# Fitting a nanobody to a helical face of a DUF982 protein

The site on this DUF982 domain-containing protein from Rhizobium posed a mixed chemical problem. Its helices displayed leucines and a phenylalanine beside amides and charged groups, so a binder had to cover a greasy surface without stranding the polar atoms around it.

Target: MSRRSFKPVKITINGKIRTVYNVVQAGNMLLSEWPEQTPAAKAAELLVLDVFNDAAGPEQVRRAFITAAKASDIKFSS

Starting nanobody: EVQLVESGGGLVQPGGSLTLSCAASGSGYIILIMAWYRQAPGKKRELVAGIRRTGDTDYMDSVKGRFTISRDNAKNSVYLQMNSLRAEDTAVYYCAAVVISRRSGRELELYWGQGTLVTVSS

All structures and binding outcomes here were computed, and none was measured. Numbering is sequential along each chain and follows no antibody scheme.

## The polar rim

Step 1 was R106S in CDR3, where the binder's arginine only grazed target Val24 and Asn28. With serine there, affinity was predicted to hold steady, and the mutation was not kept. Ser106 brushed the same residues, suggesting that the long side chain had contributed little.

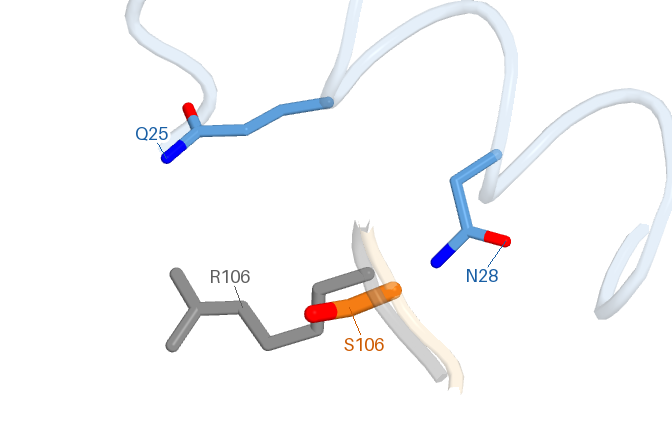
R106S near target Gln25 and Asn28, with the old side chain gray, the new one orange and target residues blue. Throughout, dashed lines are the polar contacts of just the one model drawn; the text goes by what most predictions agree on, which may be fewer bonds.

Step 2, D56S/D58V, changed CDR2, where Asp56 formed a salt bridge with target Lys42 and Asp58 lay against target Leu46. Predicted affinity fell far below that of the start. The model could not place this variant reliably, and either lost carboxylate might have been responsible.

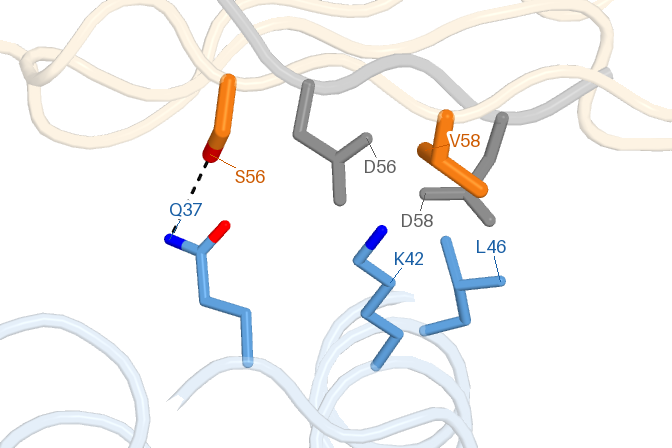
D56S/D58V beside target Gln37, Lys42 and Leu46.

## CDR1 and target Leu31

In step 3, L32D/L108F replaced Leu32, which touched target Leu31, and Leu108, which covered target Val24, Gly27, Asn28 and Phe52. The calculation suggested much poorer binding. No dependable complex emerged. A carboxylate beside a leucine was a plausible cost, though the pair left the cause open.

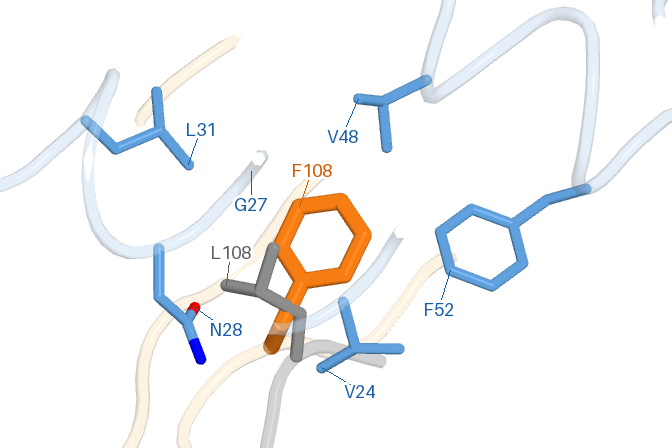
L108F among target Val24, Gly27, Asn28, Leu31, Val48 and Phe52.

Step 4 was L32R/I33D. Both original residues rested on target Leu31, and Ile33 also reached target Leu49. With these mutations, binding was expected to be far poorer. The new contacts were uncertain, but burying charges against leucines would probably cost them water and offer little in return.

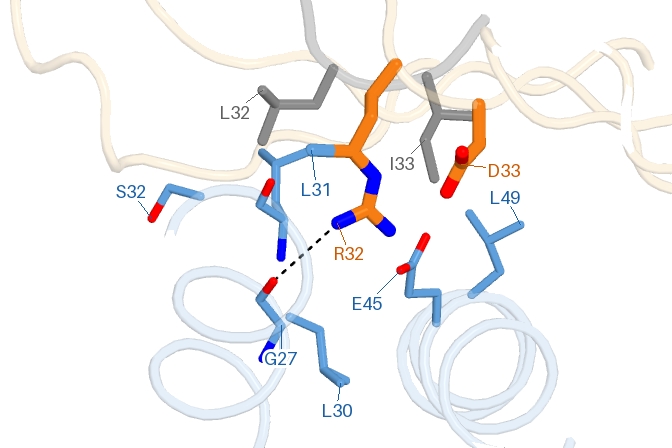
L32R/I33D near target Leu31, Ser32, Glu45 and Leu49.

Step 5, L32V/I100E, shortened the residue on target Leu31 and replaced an isoleucine lying against target Asn28. A binder carrying both was predicted to lose much of its affinity. It had no well-defined placement, so I could not separate lost reach from added charge. The start remained the best design so far.

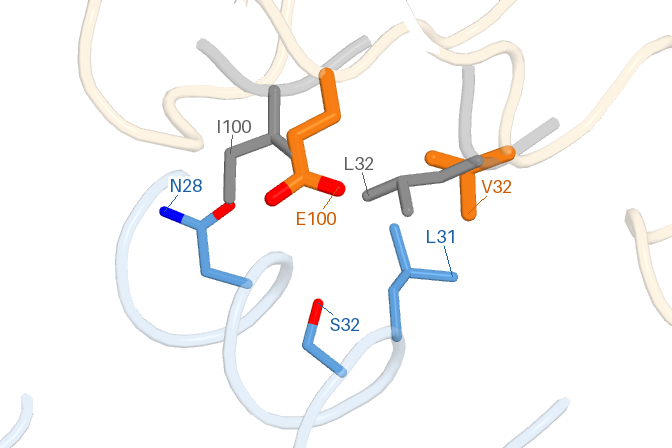
L32V/I100E beside target Asn28, Leu31 and Ser32.

## The patch at target Leu49 and Phe52

Step 6 brought V98L/E109A to CDR3. Val98 touched target Leu49, while Glu109 had no steady partner. Modelled affinity increased, and this became the best design so far. Leu98 reached both Leu49 and Phe52 of the target, and Ala109 grazed Phe52. Elsewhere, binder Arg52 gained a hydrogen bond to the backbone of target Lys42, and binder Leu108 lost its packing against target Asn28. Leucine probably filled the patch more fully, although removing the glutamate may also have helped.

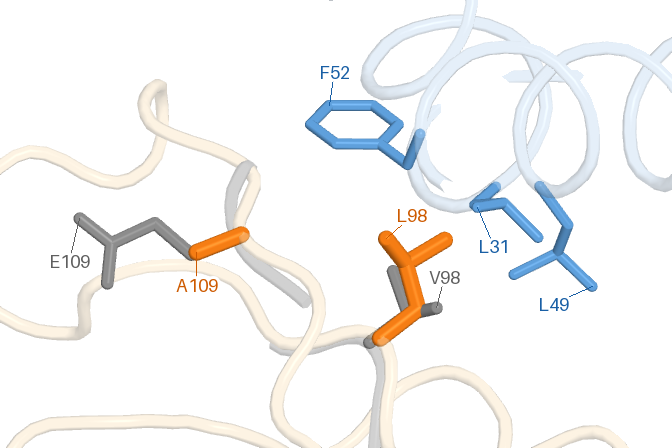
V98L/E109A with target Leu31, Leu49 and Phe52.

Step 7 applied L98Y/L108V to that design, in which Leu98 met target Leu49 and Phe52 and Leu108 met target Val24, Gly27 and Phe52. The prediction pointed to far weaker binding, and both leucines stayed. With no trustworthy geometry, I could only suppose that tyrosine crowded one spot or valine left a gap at the other.

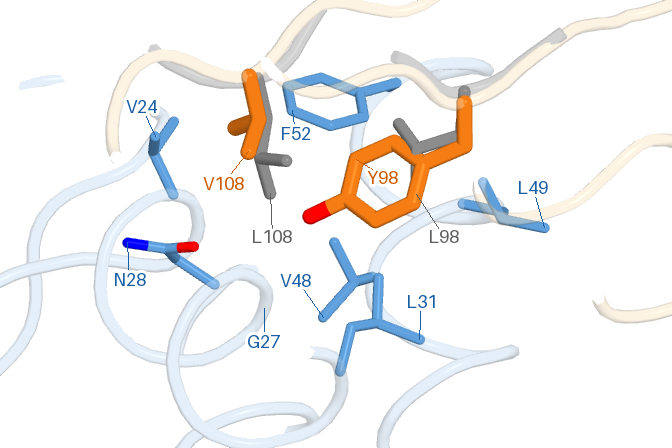
L98Y/L108V against target Val24, Gly27, Leu49 and Phe52.

## CDR2 and target Lys42, Glu45 and Leu46

Step 8 tried D56S alone, at an aspartate that by now barely reached target Gln37 and Lys42. Binding was expected to be comparable, so Asp56 stayed. Ser56 hydrogen-bonded to target Lys42 and binder Thr54 to target Gln37, but binder Arg52 came close to the like charge of Lys42, perhaps offsetting those gains. This made D58V the likelier culprit in step 2, though the background differed.

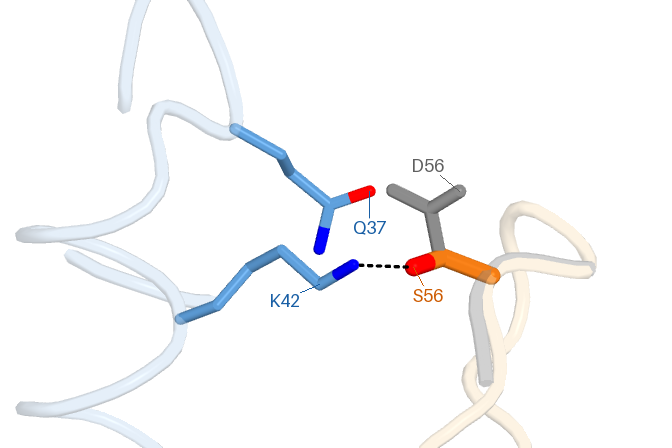
D56S beside target Gln37 and Lys42.

Step 9 was R52Y. The arginine lay along target Lys42, hydrogen-bonded to its backbone and formed a salt bridge with target Glu45. With tyrosine in its place, affinity was predicted to fall steeply. No convincing arrangement was found, presumably because a neutral ring could not reproduce the guanidinium group's charge and hydrogen bonding.

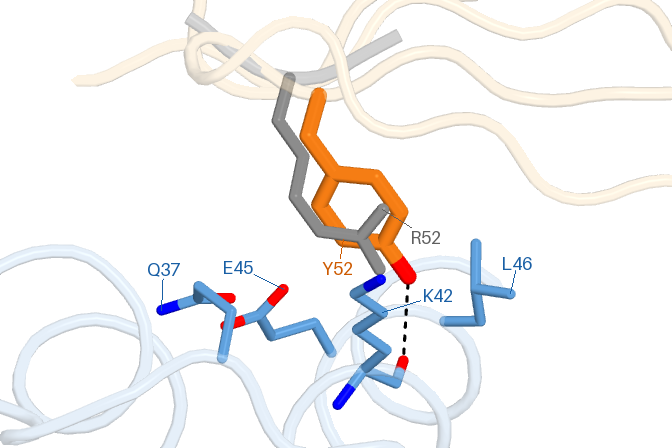
R52Y among target Gln37, Lys42, Glu45 and Leu46.

Step 10, R52G, removed that same side chain from target Lys42 and Glu45 altogether. Computed affinity dropped far below the best design so far. Again the complex was ill-defined. Since glycine could hardly crowd anything, the loss of arginine explained both results better than tyrosine's bulk did.

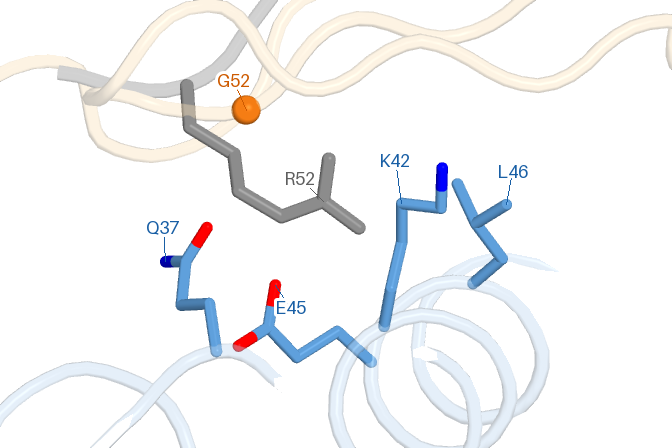
R52G among target Gln37, Lys42, Glu45 and Leu46.

## The target's exposed leucines

Step 11, D58E/L98N, lengthened the aspartate on target Leu46 and replaced the leucine on target Leu49 and Phe52. Modelling suggested much poorer binding. It gave no reliable contacts. An amide on that hydrophobic patch seemed costly, but the longer acid could have shared the blame.

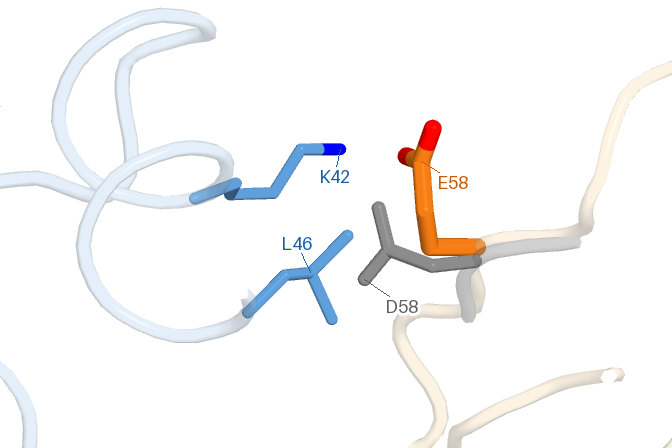
D58E near target Lys42 and Leu46, with the variant laid onto the earlier design's pose.

Step 12, I33V/L98V, trimmed Ile33, which spanned target Leu31 and Leu49, and Leu98, which spanned target Leu49 and Phe52. With both shortened, binding was expected to be far weaker, and the step 6 design stood. The variant found no settled position. Val98 had been workable at the start, so I suspected Val33, or the combined thinning of cover over target Leu49.

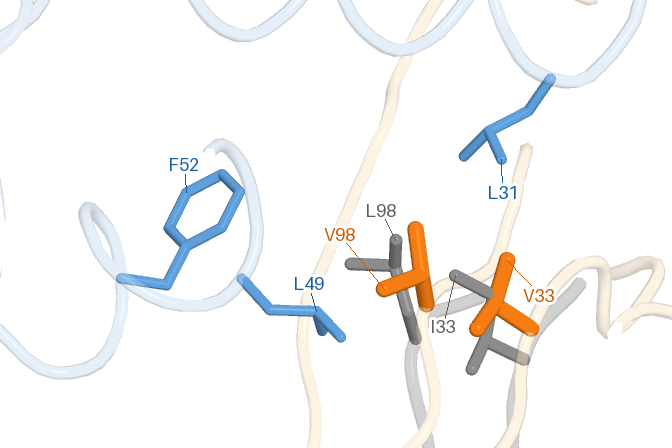
I33V/L98V over target Leu31, Leu49 and Phe52.

## Around target Asn28 and across the helical face

Step 13 was G105R/L108F. The backbone of Gly105 hydrogen-bonded to target Asn28, and Leu108 sat on target Val24, Gly27 and Phe52. With this pair, affinity was predicted to rise, and both were carried forward. Phe108 kept the leucine's partners and added target Asn28 and Val48, whereas Arg105 only skimmed Asn28. Binder Arg52 gained packing on target Leu31, binder Asp56 settled against target Gln37, and the backbone of binder Thr57 bonded to target Lys42, while binder Ile33 lost target Leu49. The broader ring looked the likelier contributor, though it was never tested alone. Its acceptance here also cast suspicion on L32D in step 3.

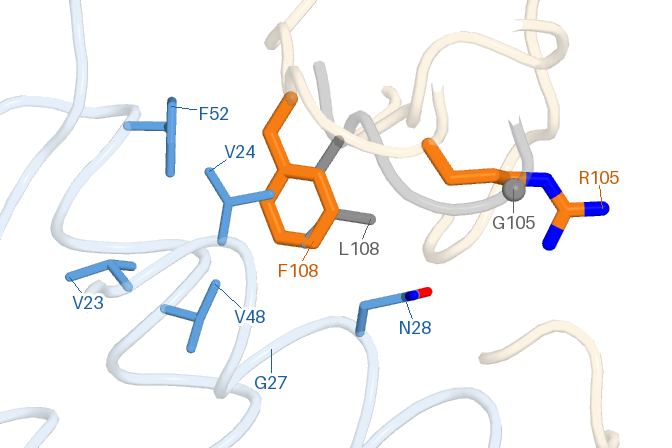
G105R/L108F with target Val24, Gly27, Asn28, Val48 and Phe52.

Step 14, R52K/L98Y, replaced the arginine engaging target Leu31, Lys42 and Glu45 and the leucine on target Leu49 and Phe52. Predicted affinity decreased sharply, and the pair was dropped. No firm structure showed why. Lysine kept the charge without arginine's hydrogen-bonding geometry, but Tyr98 alone might have accounted for the loss.

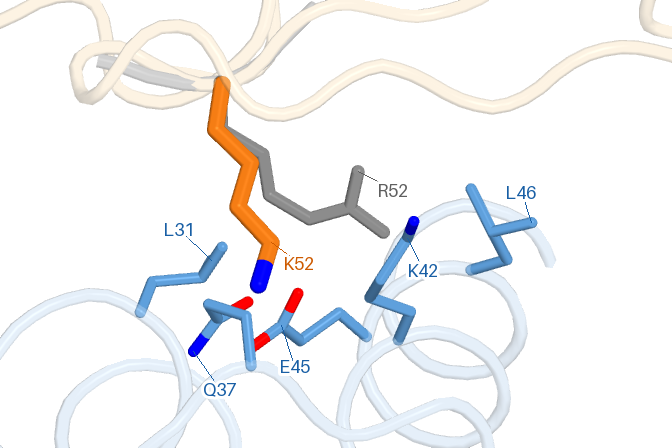
R52K near target Leu31, Lys42 and Glu45, with the variant overlaid on the earlier design's pose.

Step 15, I100T, changed the isoleucine resting on target Asn28. The calculation suggested better binding, making this the best design so far. Thr100 itself made no steady contact, but binder Arg105 now hydrogen-bonded to target Ser32 and, through its backbone, to target Asn28. Binder Ile33 also regained target Leu49. The benefit seemed indirect, with a smaller, more polar residue perhaps letting the loop settle.

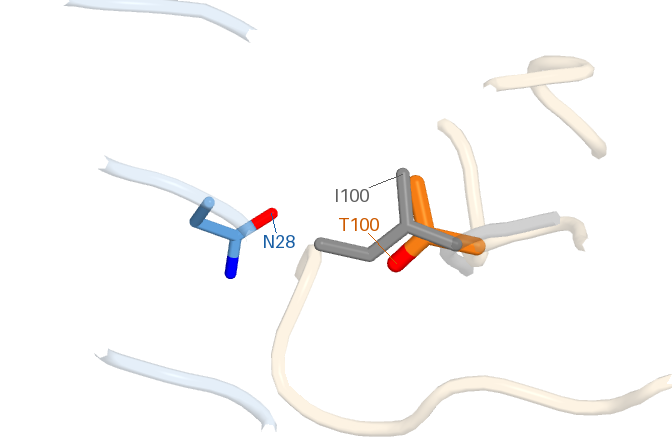
I100T beside target Asn28.

Step 16 was D56N/R105K, where Asp56 leaned on target Gln37 and Arg105 bonded to target Asn28 and Ser32. With both changed, binding was expected to be similar, and neither was kept. Asn56 still met Gln37, and Lys105 retained the backbone bond to Asn28 without the bond to Ser32. Apparently neither that lost bond nor the charge at 56 was essential.

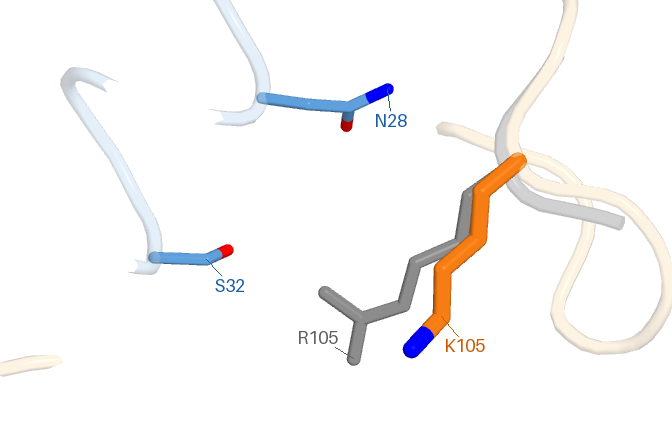
R105K near target Asn28 and Ser32.

Step 17, L98Y/F108Y, altered Leu98 on target Leu49 and Phe52, and Phe108 on target Val24, Gly27, Asn28, Val48 and Phe52. A binder bearing both tyrosines was predicted to bind far more weakly, and it was set aside. Its placement was unresolved. Every variant containing Tyr98 had fared badly, which suggested crowding there, although a buried hydroxyl at 108 could also have hurt.

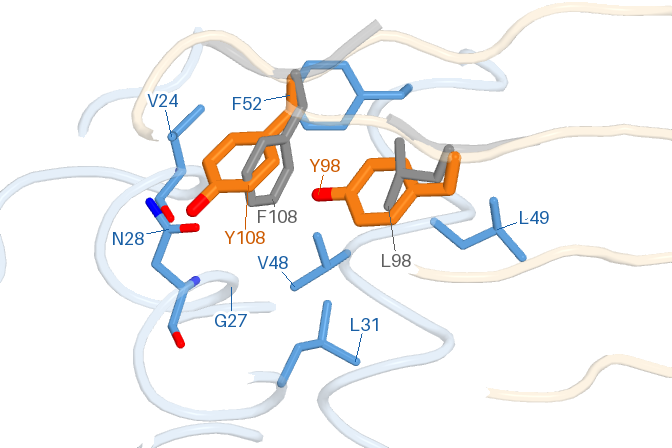
L98Y/F108Y near target Val24, Val48, Leu49 and Phe52, with the variant superposed on the earlier design's pose.

## The whole interface

The best design overall came from step 15. It carried V98L/I100T/G105R/L108F/E109A, had a confidently modelled interface and was predicted to bind far better than the start.

Final nanobody: EVQLVESGGGLVQPGGSLTLSCAASGSGYIILIMAWYRQAPGKKRELVAGIRRTGDTDYMDSVKGRFTISRDNAKNSVYLQMNSLRAEDTAVYYCAALVTSRRSRREFALYWGQGTLVTVSS

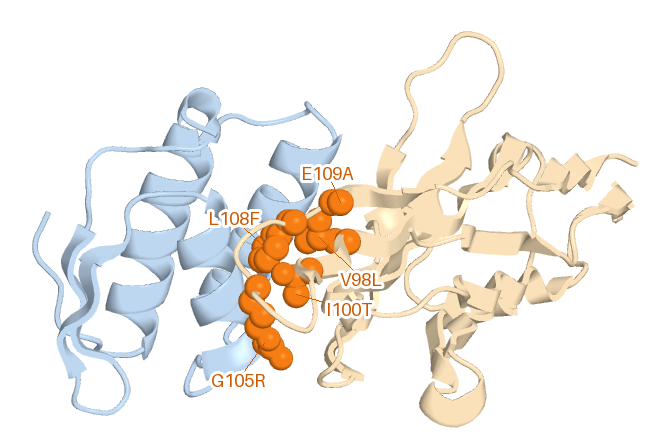
The final complex, with the target pale blue, the binder pale orange and side chains that differ from the start as orange spheres.

The predictions favored a closely fitted hydrophobic centre: binder Leu32 and Ile33 on target Leu31, binder Leu98 across target Leu49 and Phe52, and binder Phe108 over target Val24, Gly27, Val48 and Phe52. Binder Leu47, Leu110 and Trp112 extended the interface but were never varied. At the polar edge, the clearest preference was for binder Arg52, paired with target Glu45 and the backbone of Lys42. Near target Asn28, the models preferred threonine to isoleucine at binder position 100, with a backbone hydrogen bond from position 105. Binder positions 56 and 106 tolerated the small polar replacements tried.

The predictions argued against replacing the binder's Arg52. Less certainly, because those mutations came in pairs, they also disfavored charged or shorter residues at 32 and 33, tyrosine or asparagine at 98, and changes to Asp58.